The target was a DUF1269 domain-containing family protein from Nocardiaceae, or possibly one domain of it. Its binding site was a largely hydrophobic surface made up of an exposed β-strand and the helices on either side.

Target sequence: MSNSAEDVGPVAFLFLTFPGEQADPEVVETFRDAVDKGLVTILDLVFISKGTDGTMRQVEVDEDLDSIGLAALSLEAKELISDEDLEVVRESLEPGSSAVALVYEQTWARKVAAASRKAGGEVALHLHIPREVVEAAIAAAT

The starting design, a 73-residue minibinder: SPRVLLPSRRVTIRGYDFDIRIYVSLDDDGDLVFEAEVERRDDDDSVRVTVFPPLDSGDPDSYSLLVVLRIDR

Structure prediction before any mutation:
């Protein structure tokens, strides 16, 4: 595969749930910080909340970025999150809770891969290791 | 601390097969350290292995790693 300035880096898909009808501000800040540092690039985002009465609300990334403080993310919606995926989330949400569905590029990995190729290297593996697997392994060794 | 082996991976690069073993441990400060060892069937070539450790990408569920090989020959 040839390297070009238009190559997309590794893409990740993430669902996070929250016990209230709004996203946890600390989690939001962590992602905003990663975006600001250029570590990730958000490609698609859908926020869903279920009211205590079961009423569903949904906000997509292309609908009102300015009102949610994301004016710097002037992105064309890429439709990377299927309605089928969202329906599973809606059915599983507890009343009074919410979720965010995110698709993002791991921009740091793209940059490292490009620099590595320039230096004569090649990315052999890009791994996602569940935190619980790592923690269990460490616990077993102690 | 002792190193713990995570599930190994096999890759093929430029027609050569490599077994890559990933280890995790804790350093003296209690921080996670990831290391990779590479085994190659043909021992004539130099292979340099670099692991780029996890960055805080905001993902609460997983660590994301890159393993880079440089094959000198």
């Amino acid at each position: 595969m040839s390297n070009s300035a238009e190559d997309v880096g590794p893409v990740a898909f993430l669902f996070l749930t929250f016990p209230g009808e709004q996203a946890d501000p600390e989690v939001v800040e962590t992602f905003r910080d990663a975006v600001d540092k250029g570590l990730v690039t958000i490609l698609d985002l859908v926020f869903i909340s279920k009211g205590t009465d079961g009423t569903m609300r949904q906000v997509e990334v292309d609908e009102d970025l300015d009102s949610i403080g994301l004016a710097a993310l002037s992105l064309e919606a890429k439709e990377l999150i299927s309605d089928e995926d969202l329906e599973v989330v809606r059915e599983s949400l507890e009343p009074g809770s919410s979720a965010v569905a995110l698709v993002y590029e791991q921009t740091w990995a793209r940059k490292v891969a490009a620099a590595s190729r320039k230096a004569g290297g090649e990315v052999a593996l890009h791994l996602h290791i569940p935190r619980e697997v790592v923690e269990a392994a460490i616990a077993a060794a102690t | 601390s002792p190193r713990v082996l995570l599930p190994s991976r096999r890759v093929t690069i430029r027609g050569y097969d490599f077994d890559i073993r990933i280890y995790v441990s804790l350093d003296d400060d209690g921080d996670l350290v990831f290391e990779a060892e590479v085994e190659r069937r043909d021992d004539d070539d130099s292979v340099r292995v670099t692991v780029f450790p996890p960055l805080d990408s905001g993902d609460p569920d997983s660590y994301s790693l890159l393993v880079v090989l440089r094959i000198d020959r």

In the starting model, the binder's fifth strand, from Tyr63 to Leu69, paired through backbone hydrogen bonds with target residues Glu122 to Ile129. Binder side chains reached target Trp108 and Val112 on one helix and target Val134 and Ile138 on another. All structures and outcomes here were computed, and no binding was measured.

Each trial made one or more replacements in the running best, which at first was the starting design.

## Trial 1: Val67Ile

Carrying Val67Ile, the binder was predicted to interact far more weakly than the running best. Val67, in the pairing strand, had formed backbone hydrogen bonds with target Ala124 and Leu125 and rested against the Leu125 side chain. Isoleucine adds only one carbon, yet the variant could not be placed reliably on the target. This suggested a tight fit, and valine stayed.

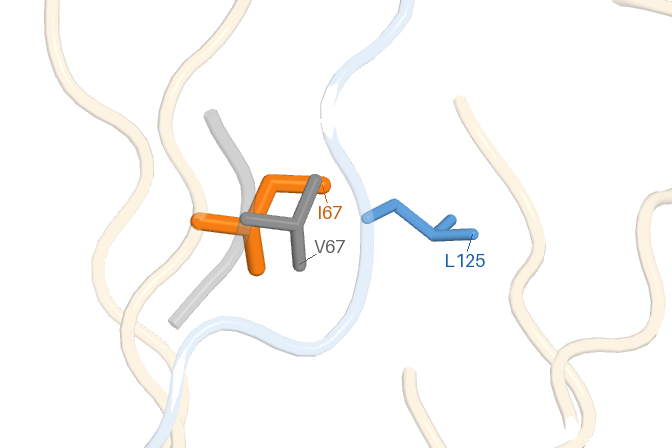
Val67Ile laid onto the earlier design's pose near target Leu125, with the old side chain in gray, the new one in orange and target residues in blue. In every panel, a dashed line is a polar contact in that particular model; only those that persist from model to model count as bonds in the text.

## Trial 2: Ile22Trp

As a result of Ile22Trp, much of the predicted affinity was lost. Ile22, in the binder's second strand, had lain against target Leu127. With tryptophan, no dependable binding arrangement emerged. The large, rigid indole may have crowded the interface or the binder's own fold, and it was not kept.

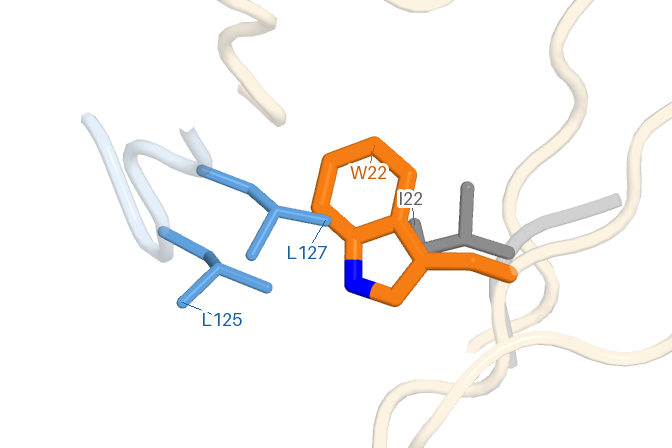
Ile22Trp with target Leu125 and Leu127.

## Trial 3: Arg9Tyr

With Arg9Tyr, predicted binding stayed about where it was. Arg9, in the first strand, had leaned on target Leu125 and Leu127, and tyrosine did the same. An aromatic ring could apparently substitute for the hydrocarbon stretch of arginine. New contacts from binder Ser62 to target His128 and binder Leu66 to target Val123 brought no clear benefit, so arginine remained.

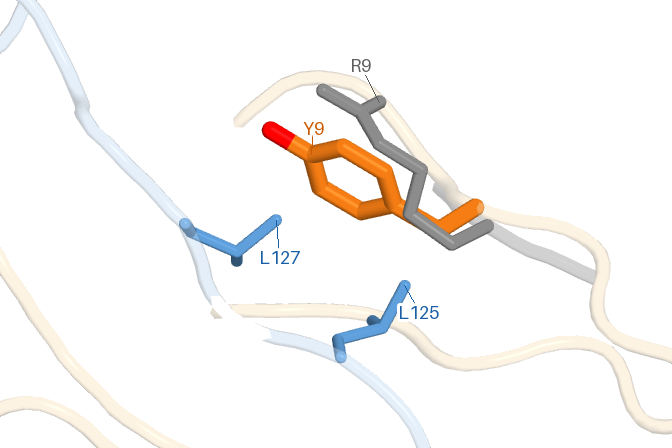
Arg9Tyr with target Leu125 and Leu127.

## Trial 4: Pro2Met, Ile22Trp and Val67Ile

When Pro2Met, Ile22Trp and Val67Ile were introduced together, the predicted verdict was severe impairment. Pro2, near the binder's N-terminus, had only grazed target Ala141, and the variant's position on the target was too uncertain to show new contacts. The other two replacements had each been damaging alone, so little could be learned about methionine. None was retained.

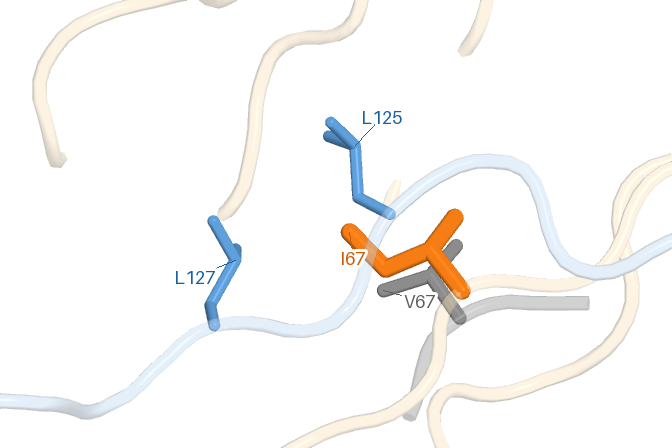
Val67Ile with target Leu125 and Leu127.

## Trial 5: Val11Phe, Leu65Glu and Leu66Thr

Val11Phe, Leu65Glu and Leu66Thr left predicted affinity greatly diminished versus the running best. Binder Val11 had covered target Ala124 and Leu125, Leu65 had paired with the backbone of target Leu127, and Leu66 had nestled among target Trp108, Ala109, Val112 and His126. No trustworthy model of the complex resulted. Added bulk, a charge near hydrophobic residues or a shorter, polar side chain could each have been responsible, and all were discarded.

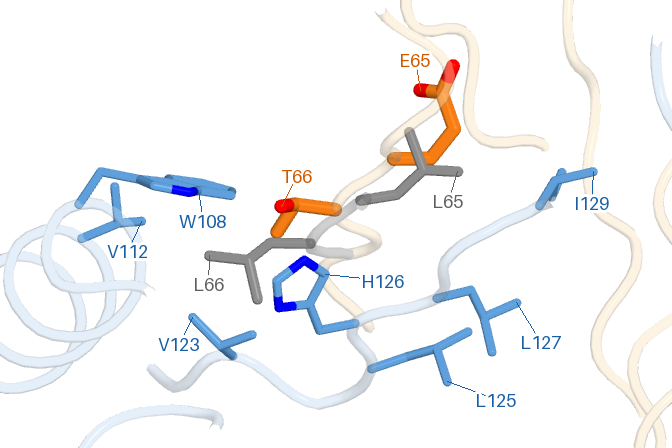
Leu66Thr and Leu65Glu with target Trp108, Val112, Val123, Leu125, His126, Leu127 and Ile129.

## Trial 6: Asp59Trp

In silico, Asp59Trp left affinity essentially unaltered. Asp59, in the loop before the pairing strand, had made a backbone hydrogen bond with target Arg131. Tryptophan instead reached target Phe31, Ala34 and Val40, while binder Pro60 lost its contact with target Leu16 and its own hydrogen bond to Arg131. The gains and losses seemed to cancel, and the starting design remained the running best.

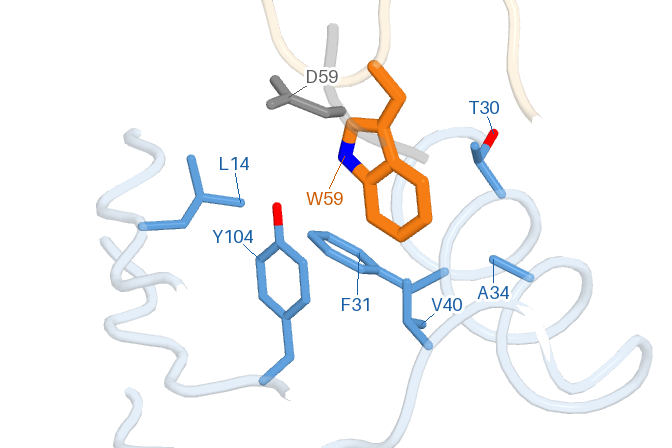
Asp59Trp with target Leu14, Thr30, Phe31, Ala34, Val40 and Tyr104.

## Trial 7: Pro54Gln

Carrying Pro54Gln, the binder formed a far stronger predicted interaction than the running best. Pro54, in the fourth strand, had made no consistent contact. Glutamine lay against target Leu39 and Trp108, and binder Ser64 also met Trp108, although binder Val11 parted from target Ala124 and binder Ile22 from target Leu127.

The longer side chain probably covered surface that proline could not reach. Removing proline also restores a backbone NH, which may have suited the strand. This variant became the running best.

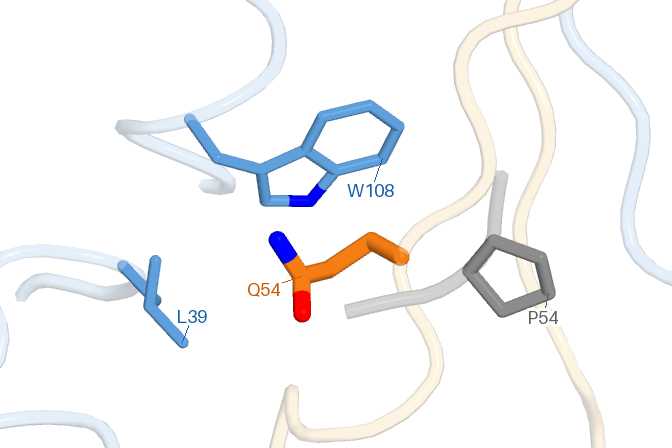
Pro54Gln with target Leu39 and Trp108.

## Trial 8: Asp59Tyr

As a result of Asp59Tyr, predicted affinity fell. Tyrosine exchanged the backbone hydrogen bond to target Arg131 for contact with target His128. Binder Pro60 again lost target Leu16 and Arg131, and binder Ser64 lost its hydrogen bond to target Gln106, though binder Ser57 and Gly58 found new partners. Both aromatic replacements at this position thus appeared to rearrange the loop without net gain. Aspartate stayed.

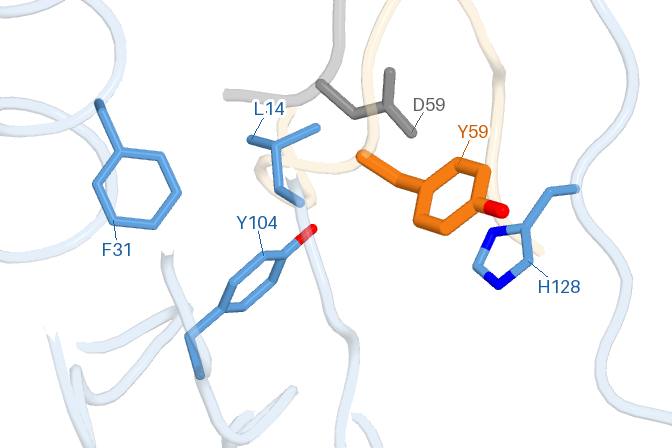
Asp59Tyr with target Leu14, Phe31, Tyr104 and His128.

## Trial 9: Leu6Val, Asp61Tyr and Ser64Glu

With Leu6Val, Asp61Tyr and Ser64Glu, predicted binding went up. In the pairing strand, Ser64 had hydrogen-bonded to target Gln106 and His126. Glutamate bonded to target His126 and His128 instead and kept the contact with target Trp108. In the binder's loops, Tyr61 lay against target Arg131, replacing a backbone hydrogen bond, while position 6 remained only lightly engaged.

Binder Pro2 and Val4 gained target Ala140 and Ala136, respectively, and binder Val24 and Phe34 lost contacts on the same helix. A carboxylate suits histidine donors and a tyrosine ring can stack against arginine, but neither effect was isolated. All three replacements joined Gln54 in the running best.

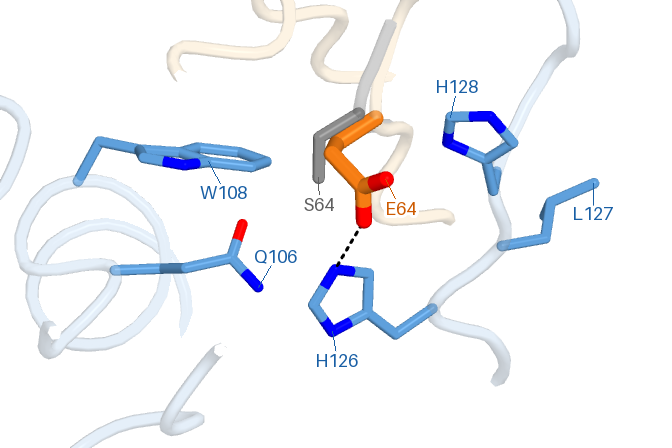
Ser64Glu with target Gln106, Trp108, His126, Leu127 and His128.

## Trial 10: Arg9Trp, Ser57Leu and Val68Ser

When Arg9Trp, Ser57Leu and Val68Ser were introduced, the computed verdict was a large impairment. Tryptophan kept target Leu125 and added Leu127, but leucine only brushed target Phe31, against which Ser57 had rested. Val68 had fitted among target Ser116, Gly121 and Val123, whereas serine hydrogen-bonded to Ser116 and the backbone of target Glu122.

The binder's N-terminal contacts also changed. New hydrogen bonds may have been poor compensation for lost packing, though blame could not be assigned to one replacement. The set was dropped.

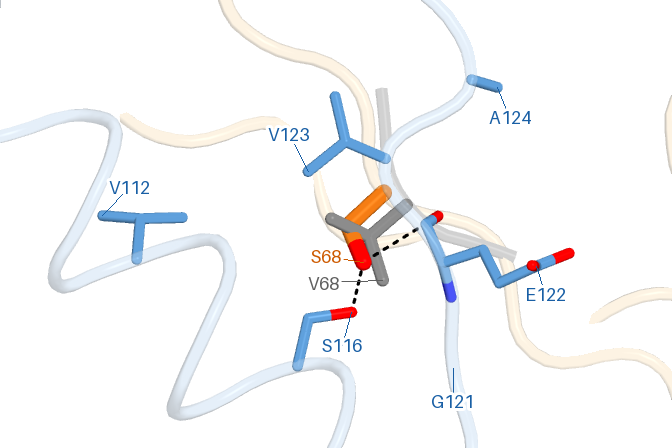
Val68Ser with target Val112, Ser116, Gly121, Glu122, Val123 and Ala124.

## Trial 11: Val67Met

Val67Met left predicted affinity far below that of the running best. Valine had still been seated against target Leu125, and methionine yielded no credible docked structure. Since both branched isoleucine and flexible methionine had fared badly, extra size was the likeliest shared problem. Valine was retained.

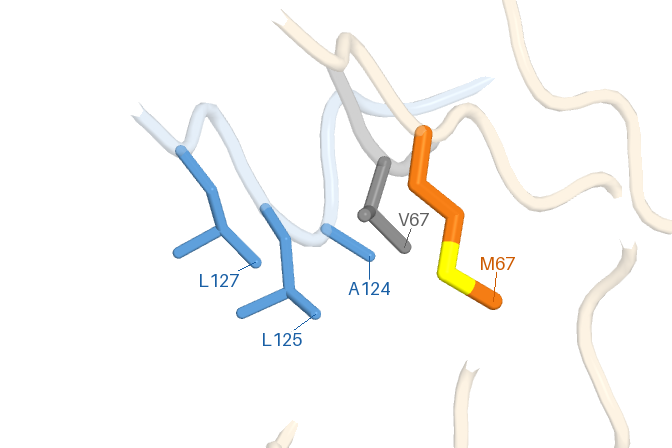
Val67Met with target Ala124, Leu125 and Leu127.

## Trial 12: Leu26Met

In silico, Leu26Met lowered affinity. Both side chains, in the binder's second strand, touched target Ile138 and Ala141, and binder Ile22 even regained target Leu127. The contacts did not explain the decline, although methionine's greater flexibility may have carried a cost. Leucine stayed.

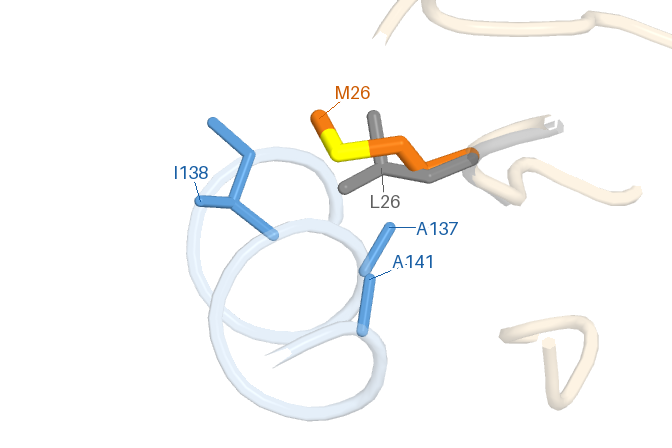
Leu26Met with target Ala137, Ile138 and Ala141.

## Trial 13: Ser1Gly, Pro2Asp and Glu64Ser

Carrying Ser1Gly, Pro2Asp and Glu64Ser, the binder had a much weaker predicted interaction than the running best. Glycine lost a faint contact with target Ala141, and aspartate only skimmed target Ala140, where proline had sat. Serine at position 64 kept target Trp108 but lost the hydrogen bonds to target His126 and His128. This was consistent with a useful role for glutamate, but the N-terminal replacements could also have contributed. None was carried forward.

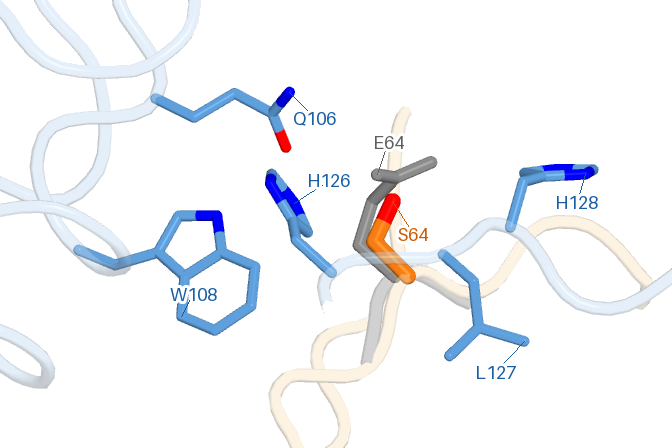
Glu64Ser with target Gln106, Trp108, His126, Leu127 and His128.

## Trial 14: Arg9Lys

As a result of Arg9Lys, predicted affinity was neither clearly gained nor lost. Lysine touched target Leu125 as arginine had, and a salt bridge between binder Asp59 and target Arg131 disappeared without evident penalty. Taken with the tyrosine result, this suggested that position 9 supplied nonpolar surface and did not need its charge. The running best was unchanged.

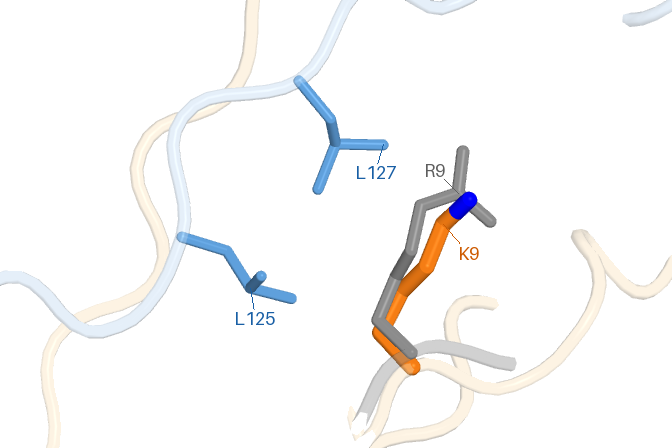
Arg9Lys with target Leu125 and Leu127.

## Trial 15: Tyr63Trp

With Tyr63Trp, predicted binding went down. Tyr63, at the start of the pairing strand, had bonded to the backbone of target Ile129 and lain against target Val134. Tryptophan kept that bond and added a backbone hydrogen bond with target His128, but its side chain met Ile129 instead of Val134. Binder Ser57 and Ser62 lost target Phe31 and Pro130, respectively. The larger ring may have unsettled the preceding loop, and tyrosine stayed.

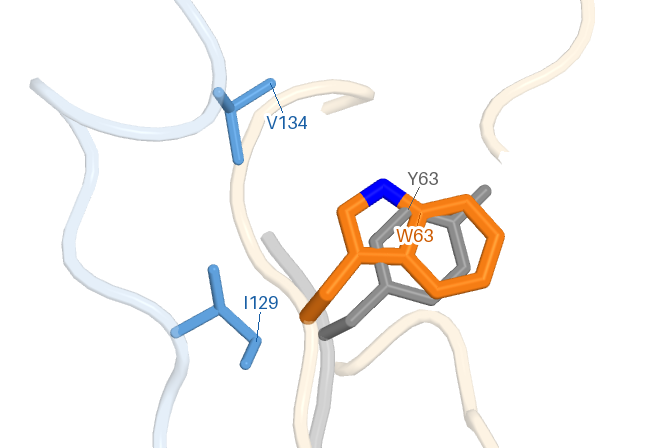
Tyr63Trp with target Ile129 and Val134.

## Trial 16: Thr50Val, Ser57Asn and Arg70Phe

When Thr50Val, Ser57Asn and Arg70Phe were introduced, the predicted verdict was impairment. Binder position 50 made no lasting contact with either side chain, and asparagine preserved serine's contact with target Phe31. Phenylalanine settled against target Ala119, Gly120 and Gly121, which arginine had hardly reached. Meanwhile, binder Ser62 lost target Pro130 and binder Tyr63 lost target Val134. These losses may have outweighed the gains, but their source was unclear, and the set was not kept.

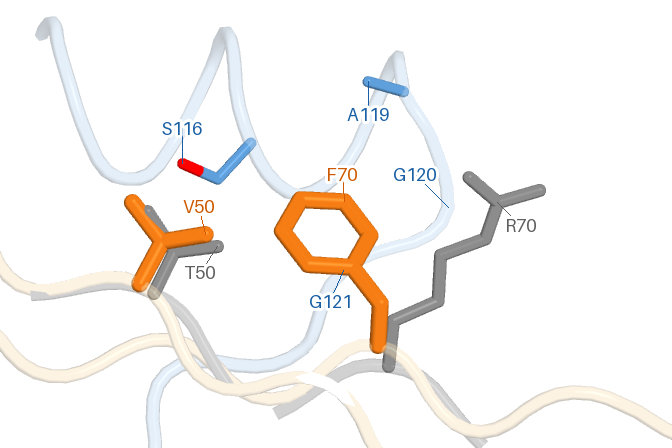
Arg70Phe and Thr50Val with target Ser116, Ala119, Gly120 and Gly121.

## Trial 17: Gln54Phe, Glu64Leu and Leu69Gln

Gln54Phe, Glu64Leu and Leu69Gln left predicted affinity sharply diminished. Phenylalanine kept target Leu39 and Trp108 and added Val40, but the binder shifted on the target. Leucine at position 64 gave up the histidine hydrogen bonds, pairing with the backbone of target Leu127 and touching target Ile129. Glutamine at position 69 exchanged target Glu122 and Ala124 for Ala119 and Gly121.

Binder residue 65 had previously paired with Leu127, so the strand seemed to have slipped out of register. No single replacement could be held responsible, and none was adopted.

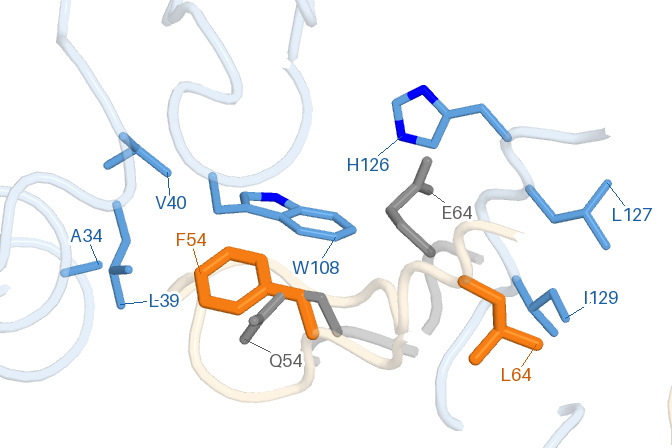
Glu64Leu and Gln54Phe with target Ala34, Leu39, Val40, Trp108, His126, Leu127 and Ile129.

## The resulting design

The best design overall came from trial 9 and carried Leu6Val, Pro54Gln, Asp61Tyr and Ser64Glu. Its interface was modelled with confidence, and its predicted binding was far better than that of the starting design.

Final sequence: SPRVLVPSRRVTIRGYDFDIRIYVSLDDDGDLVFEAEVERRDDDDSVRVTVFPQLDSGDPYSYELLVVLRIDR

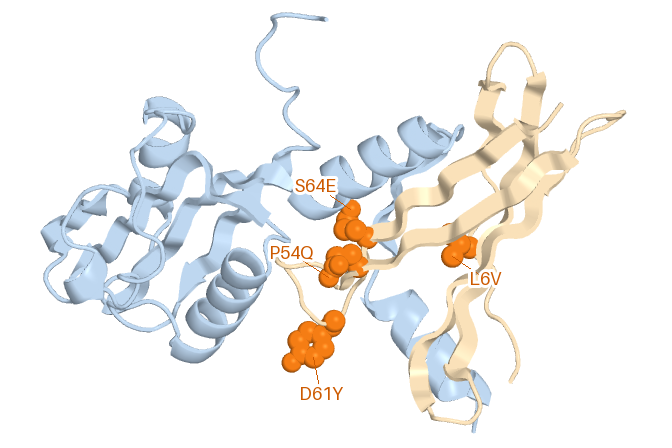
The whole final complex, with the target in pale blue, the binder in pale orange and side chains that differ from the start as orange spheres.

The predictions favored a binder whose residues 63 to 69 paired in register with the target's exposed strand. Along that stretch, they favored tyrosine at 63 against target Val134, leucine at 66 among target Trp108, Ala109 and Val112, and a compact valine at 67 against target Leu125. Hydrophobic residues at 65, 68 and 69 and glutamate at 64, facing target His126 and His128, were also preferred, though the evidence came only from combined replacements.

Outside the strand, the clearest predicted gain came from glutamine at binder position 54, reaching target Leu39 and Trp108. Tyrosine at 61 against target Arg131 belonged to a favorable set, leucine was preferred to methionine at 26, and position 9 tolerated arginine, lysine or tyrosine. The predictions argued against larger side chains at 22, 63 and 67, aromatic residues at 59, and combinations that traded the strand's packing or register for new contacts.